Student: How does a nanobody grip a surface that mixes charged, polar and greasy side chains, spread over strands and loops?

Tutor: It has to offset the water it displaces with well-placed polar partners and close nonpolar fit. Here that surface belongs to a peptidase inhibitor family I36 protein from Pseudonocardiaceae. The structures and binding outcomes are all computed predictions, and none has been measured.

Student: The target's sequence is: MSLRTKVSAAVVGAATIGGMLVAAPGAFADECWKQPNETRICTAYPGSGGELRLYTYPPASAGADYKMQGTDSLGRPVHLDRAKAGGWDGPLGGGNGSTAILSRQGTAWRACVNVGNNQYHCTVWA

The starting nanobody is: QVQLVESGGGLVQPGRSLRLSCAASGYTLRFADVAWYRQAPGKQRELVASIVGGESINYADSVKGRFTISRDNGKNTVYLQMNSLKPEDTAVYYCNVGLGRYWGQGTQVTVSS

A model of the two together, with the target as the first chain:
């Protein structure tokens, strides 16, 4: 699994920015979207099908942290990894179809899905 | 194949309530992002309500406090409860799943005296 550092959003979806489909101008990443309430959603499309998503939730109140969650549209085992110097911590918060919701702790995260035989597909780091 | 079938629309008087349903087949709504959109004549389609992830529910300002989106995972169905309906709510209402990926054919809601 490779570490990817870019966050460029290709906004493809009717649920973004006031419910409009937004065709990206040139800063558009094809994997990440920002919702009107500032929830960021990064999507990956495993070759085995389905949609793997990483959610970054804005703080619920002043002083609270951002929170992270992953989902897999086919209900497969999904987990989170948290970036750190020299590697990552994970698997974190795993579950079938969705992970636990975990504090972001000021670093980048990814969601990963087991696509069978302990082969993993992951979102970008965000 | 994915199919989304909306129902529950109709002609109602102002102040009344309707509940829209969107039944899905070929797609499991439990792990999906779901939304209701509406389109009035001469206007662009607009988001009404959405559920994304485990913590993100959104409503258009014009419907906050009157409309409630919900999901019944056992029935693979998403709902829009619409209370205190106004003539301005007249539109075709569309079910959406997958952040714009799949759409129903729509159900007409008409609020008129």
């Amino acid at each position: 699994m490779s570490l990817r550092t870019k966050v460029s959003a290709a906004v493809v979806g009717a649920a973004t920015i006031g419910g409009m489909l937004v065709a990206a101008p040139g800063a558009f990443a094809d994997e990440c979207w920002k919702q009107p309430n500032e929830t960021r959603i990064c999507t990956a499309y495993p070759g085995s099908g389905g949609e793997l998503r990483l959610y970054t939730y804005p703080p619920a109140s002043a002083g609270a942290d951002y929170k992270m969650q992953g989902t897999d549209s086919l209900g497969r085992p999904v987990h989170l990894d948290r970036a750190k110097a020299g590697g990552w911590d994970g698997p974190l918060g795993g579950g079938n179809g969705s992970t636990a919701i975990l504090s972001r702790q000021g670093t980048a995260w990814r969601a990963c899905v087991n696509v069978g035989n302990n082969q993993y597909h992951c979102t970008v780091w965000a | 194949q994915v199919q989304l079938v909306e129902s529950g629309g109709g002609l109602v008087q102002p102040g009344r309530s309707l509940r829209l349903s969107c039944a899905a087949s070929g797609y499991t709504l439990r792990f999906a992002d779901v939304a209701w959109y509406r389109q009035a004549p001469g206007k662009q389609r607009e988001l009404v309500a959405s559920i994304v992830g485990g913590e993100s529910i959104n409503y258009a300002d014009s419907v906050k406090g009157r409309f409630t989106i919900s999901r019944d995972n056992g029935k693979n169905t998403v709902y829009l409860q619409m209370n205190s309906l106004k003539p301005e709510d007249t539109a075709v209402y569309y079910c959406n799943v997958g952040l714009g990926r799949y759409w129903g054919q729509g159900t007409q809601v008409t609020v008129s005296s």

Numbering runs sequentially along each chain, not by an antibody scheme, and each mutation is made on the running best. What does E55Y, in the binder's CDR2, do in the first round?

Tutor: The design is less likely to bind, by the model. Glutamate lies against the target's Y57 and I101, whereas tyrosine leaves no reliable pose. The ring may be too bulky there.

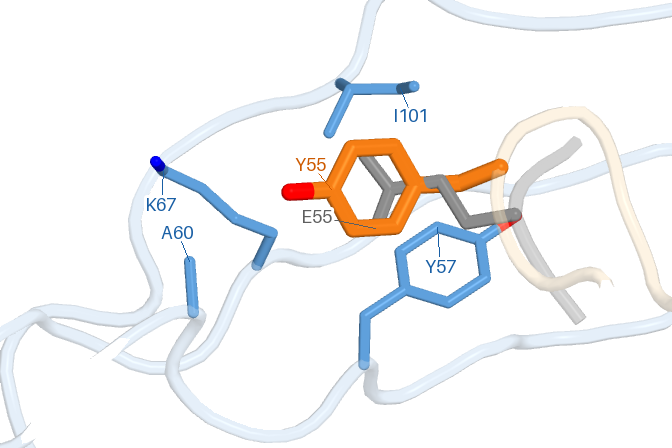
Binder mutation E55Y near target Y57 and I101, with the old side chain gray, the new one orange and target residues blue. These views use one predicted model apiece and draw its polar contacts as dashes; the description keeps to bonds found in a majority of the models.

Student: And G98N, in CDR3?

Tutor: The model rates binding less likely. Glycine only grazes the target's R53, and with asparagine the placement becomes uncertain. Perhaps the loop needs glycine's small size or backbone freedom.

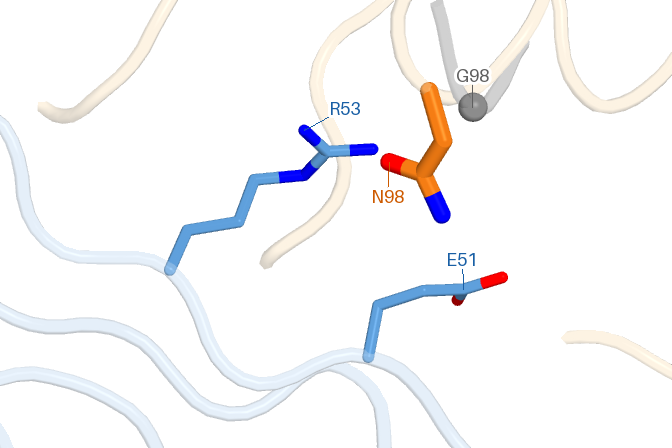
G98N beside target E51 and R53.

Student: What about N58S, in CDR2?

Tutor: Predicted binding becomes less likely. Asparagine touches and hydrogen-bonds to the target's N37. Serine gives no dependable pose, possibly because it is too short to cover that loop residue.

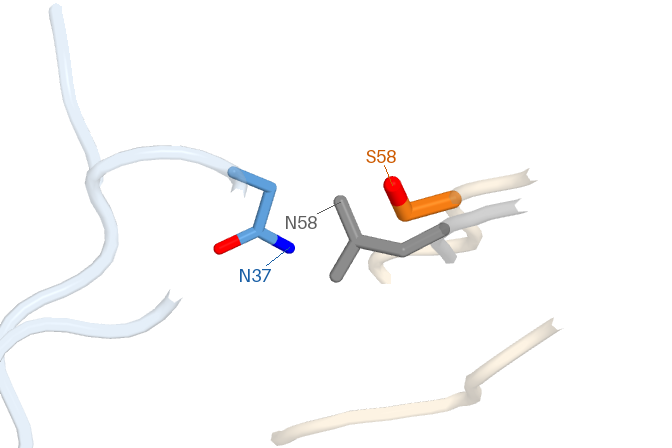
N58S with target N37.

Student: Back at binder position 55, how does E55Q fare?

Tutor: It is less likely to bind, by the model. Glutamine keeps glutamate's shape without the charge, yet the pose against the target's Y57 and I101 is no longer assured. Neutralizing the side chain is apparently not enough.

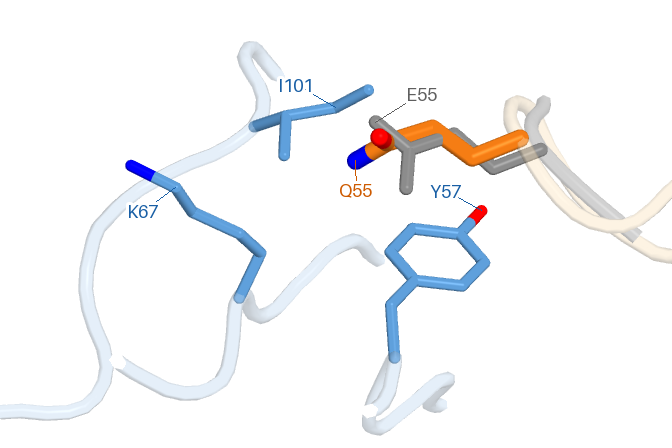
E55Q among target Y57, K67 and I101.

Student: And reversing the charge, with E55K?

Tutor: That lowers the predicted chance of binding, with no trustworthy pose. A long, positive side chain may be a poor substitute beside the target's Y57 and I101. The running best is still the starting design.

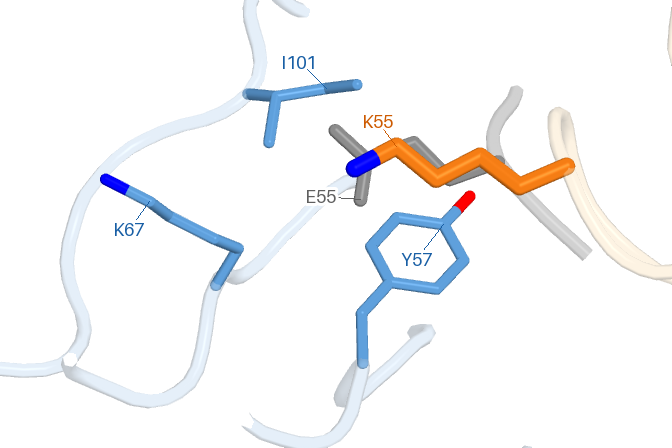
E55K near target Y57, K67 and I101.

Student: What happens with E55I?

Tutor: The design is more likely to bind, by the model, and becomes the running best. Isoleucine meets the same target residues as glutamate, Y57 and I101. A compact, branched hydrocarbon probably suits that ring and aliphatic side chain better than a charged group does.

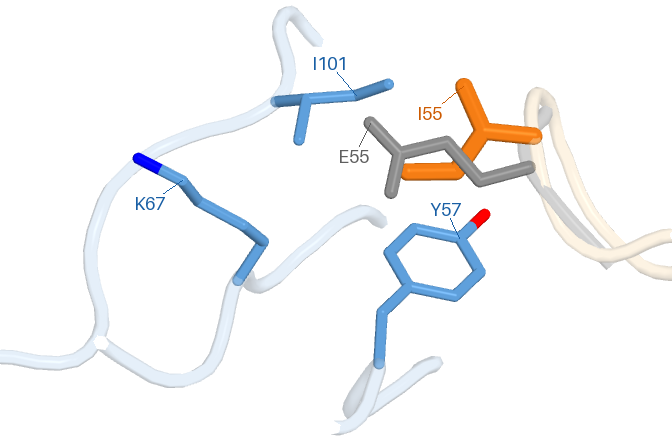
E55I with target Y57, K67 and I101.

Student: Next door in CDR2, what does G54H do?

Tutor: Binding is much less likely in the prediction. Glycine's backbone hydrogen-bonds to the target's Y57 and Q69, while histidine leaves the complex poorly defined. Its rigid ring may not fit where the backbone comes so close.

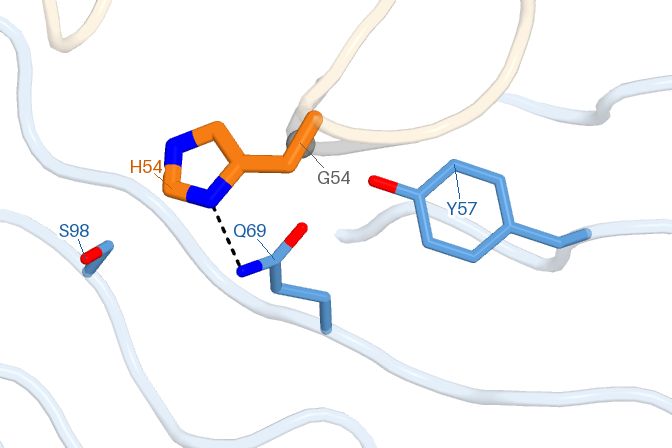
G54H near target Y57, Q69 and S98.

Student: How about I55P, in the same loop?

Tutor: By the model, it is far less likely to bind. Isoleucine's fit against the target's Y57 and I101 gives way to an uncertain pose. Proline is nonpolar too, but it restricts the backbone and lacks an amide hydrogen, so it may distort CDR2.

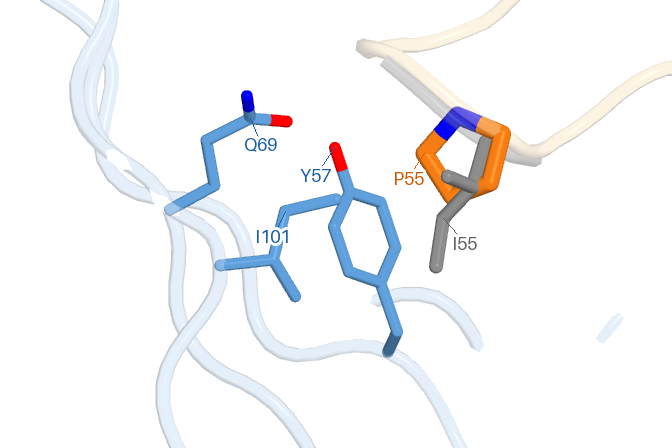
I55P beside target Y57, Q69 and I101.

Student: And G98F, in CDR3?

Tutor: The predicted likelihood of binding falls sharply. Replacing the glycine that brushes the target's R53 again leaves no reliable pose. Phenylalanine costs more than asparagine does, which suggests that space is tight.

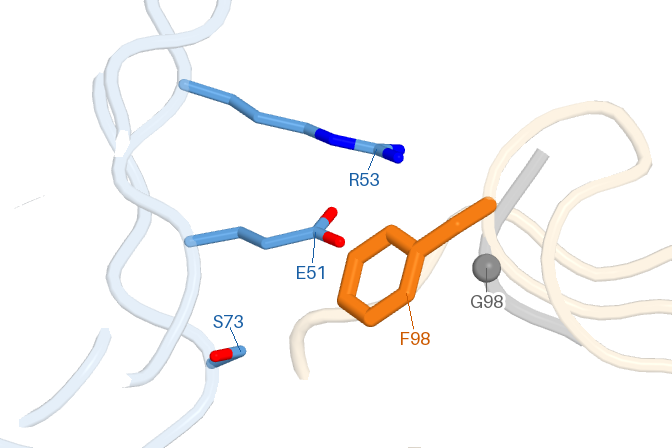
G98F with target E51, R53 and S73.

Student: What of its neighbor, with L99F?

Tutor: This design is much less likely to bind, by the model. Leucine rests against the target's I41 and R53, but phenylalanine yields no convincing arrangement. Both are hydrophobic, so shape is the probable difference.

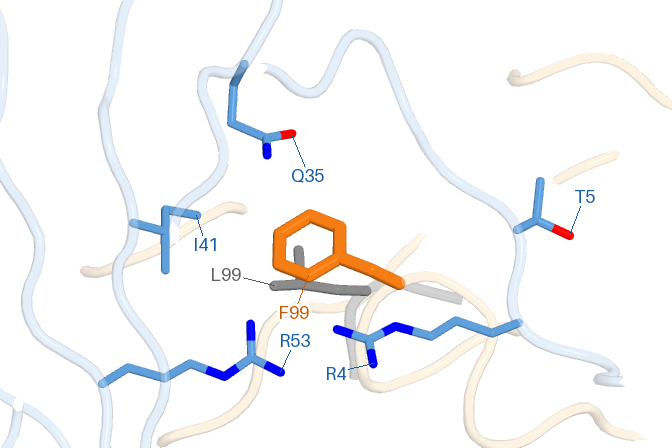
L99F near target Q35, I41 and R53.

Student: Returning to CDR2, how does G54E turn out?

Tutor: The model finds binding more likely, so G54E joins E55I in the running best. Glutamate keeps the backbone hydrogen bond to the target's Y57, bonds to Q69 through its side chain and leans on I101. Its flexible stem may reach partners that histidine's ring cannot. Elsewhere, binder V52 gains contact with target Q35, and binder Y37 loses contact with target L3.

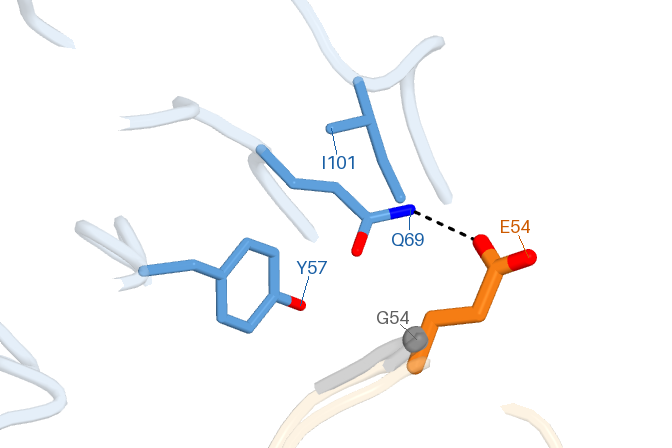
G54E with target Y57, Q69 and I101.

Student: What does D33Q do, in CDR1?

Tutor: It makes binding less likely, by the model. Aspartate forms a salt bridge with the target's R53 and a hydrogen bond with its Y55, while neutral, longer glutamine hardly reaches either. Binder F31 gains a backbone hydrogen bond to target T71, which apparently does not compensate.

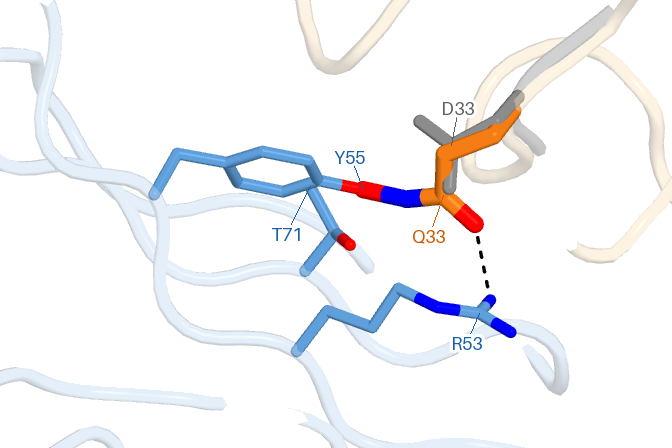
D33Q beside target R53, Y55 and T71.

Student: And F31E, also in CDR1?

Tutor: Predicted binding is far less likely. Phenylalanine lies over the target's G75, G97 and S98, and glutamate gives no settled pose. Glycines leave backbone exposed, a surface that a flat ring probably covers better than a carboxylate.

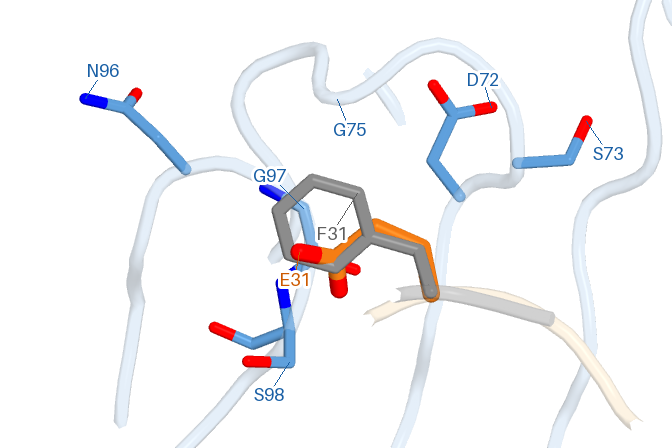
F31E near target G75, G97 and S98.

Student: Earlier in that loop, what about Y27N?

Tutor: The model makes this one much less likely to bind. Tyrosine hydrogen-bonds to the target's E51 and rests against E51 and S73. Asparagine merely grazes target L74. It can donate hydrogen bonds, but seems to lack the reach.

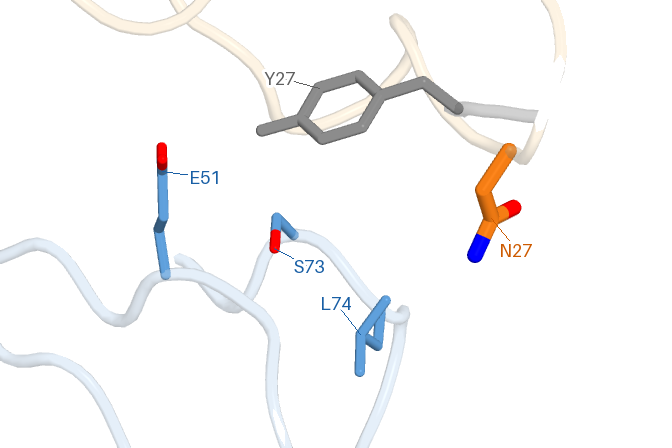
Y27N with target E51, S73 and L74.

Student: How does F31Y compare, in CDR1?

Tutor: It is about equally likely to bind, by the model, so the running best keeps phenylalanine. Tyrosine still covers the target's G75 and G97, drops the S98 contact and hydrogen-bonds to the backbone of N96. The ring seems to be what counts, with no net gain from the hydroxyl.

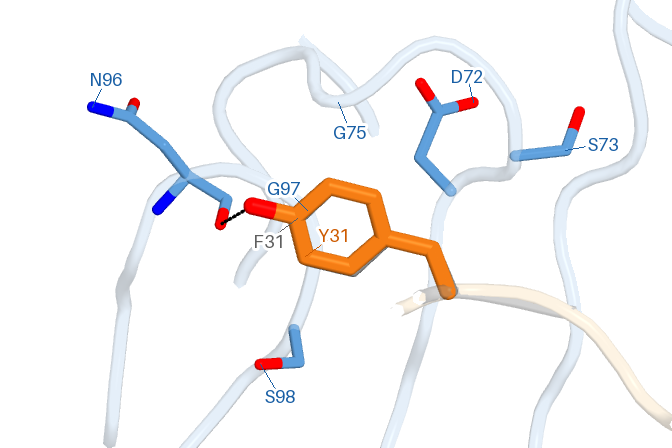
F31Y near target G75, N96, G97 and S98.

Student: What does N58Y do, in CDR2?

Tutor: Binding becomes far more likely in the model, and N58Y is carried forward. In the design it is compared with, asparagine only skims the target's P36 and N37, whereas tyrosine packs against both. Aromatic rings often sit well on proline, and broader coverage of this loop would also explain why little serine falls short.

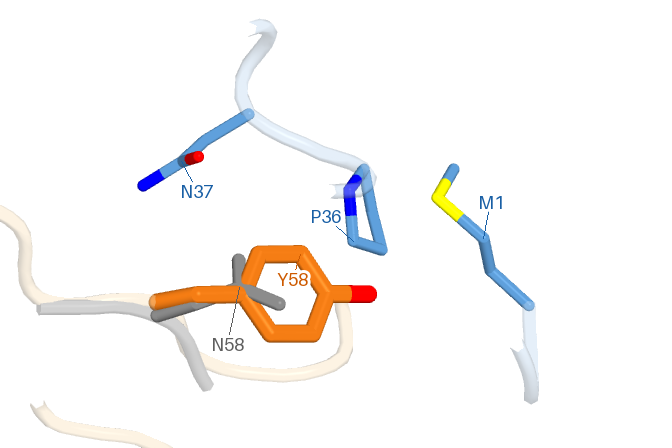
N58Y with target P36 and N37.

Student: And Y27F, in CDR1?

Tutor: The design is far less likely to bind, by the model. Tyrosine touches and hydrogen-bonds to the target's E51, but phenylalanine holds no consistent contact. Only the hydroxyl is missing, so together with Y27N this suggests a need for a donor at the end of a long ring.

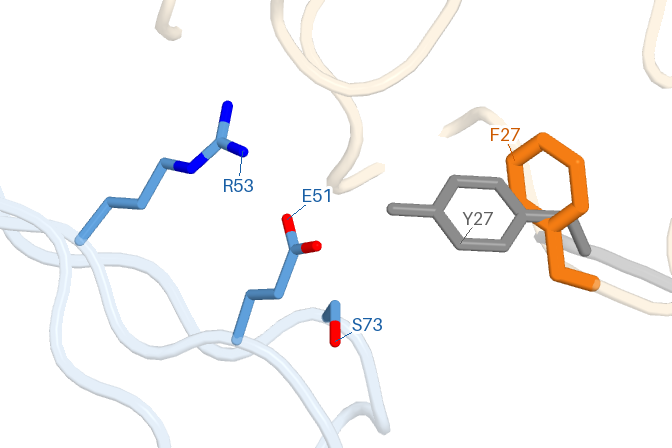
Y27F beside target E51, R53 and S73.

Student: Which design comes out best overall?

Tutor: The one combining G54E, E55I and N58Y, all in CDR2. It has a confidently predicted interface and is far more likely to bind than the start, by the model.

Its sequence is: QVQLVESGGGLVQPGRSLRLSCAASGYTLRFADVAWYRQAPGKQRELVASIVGEISIYYADSVKGRFTISRDNGKNTVYLQMNSLKPEDTAVYYCNVGLGRYWGQGTQVTVSS

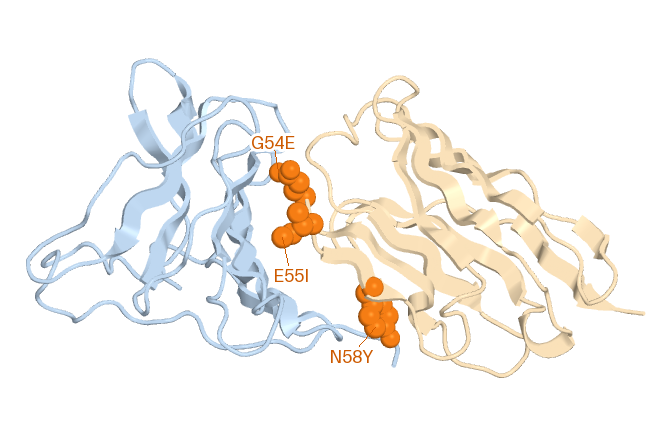
The whole final complex, with the target pale blue, the binder pale orange and the side chains that differ from the start as orange spheres.

Student: So what does this target want from a binder?

Tutor: In CDR1, the predictions favor tyrosine at 27 to hydrogen-bond with target E51, an aromatic ring at 31 over target G75 and G97, and aspartate at 33 for target R53 and Y55.

In CDR2, they favor glutamate at 54 reaching target Q69, isoleucine at 55 against target Y57 and I101, and tyrosine at 58 on target P36 and N37. In CDR3, they favor glycine at 98 and leucine at 99, near target R53 and I41. Binder V52, S56, I57 and R101 also make contacts, including R101's salt bridge to target E51, but their importance is untested.

The predictions argue against losing the hydroxyl at binder position 27 or the ring at 31, and against glutamine at 33 or serine at 58. They also disfavor long polar side chains or proline at 55, any enlargement tried at 98, and the rings tried at 54, 55 and 99. Aromatic bulk is favored only in particular places, chiefly where it can lie against the target's loops.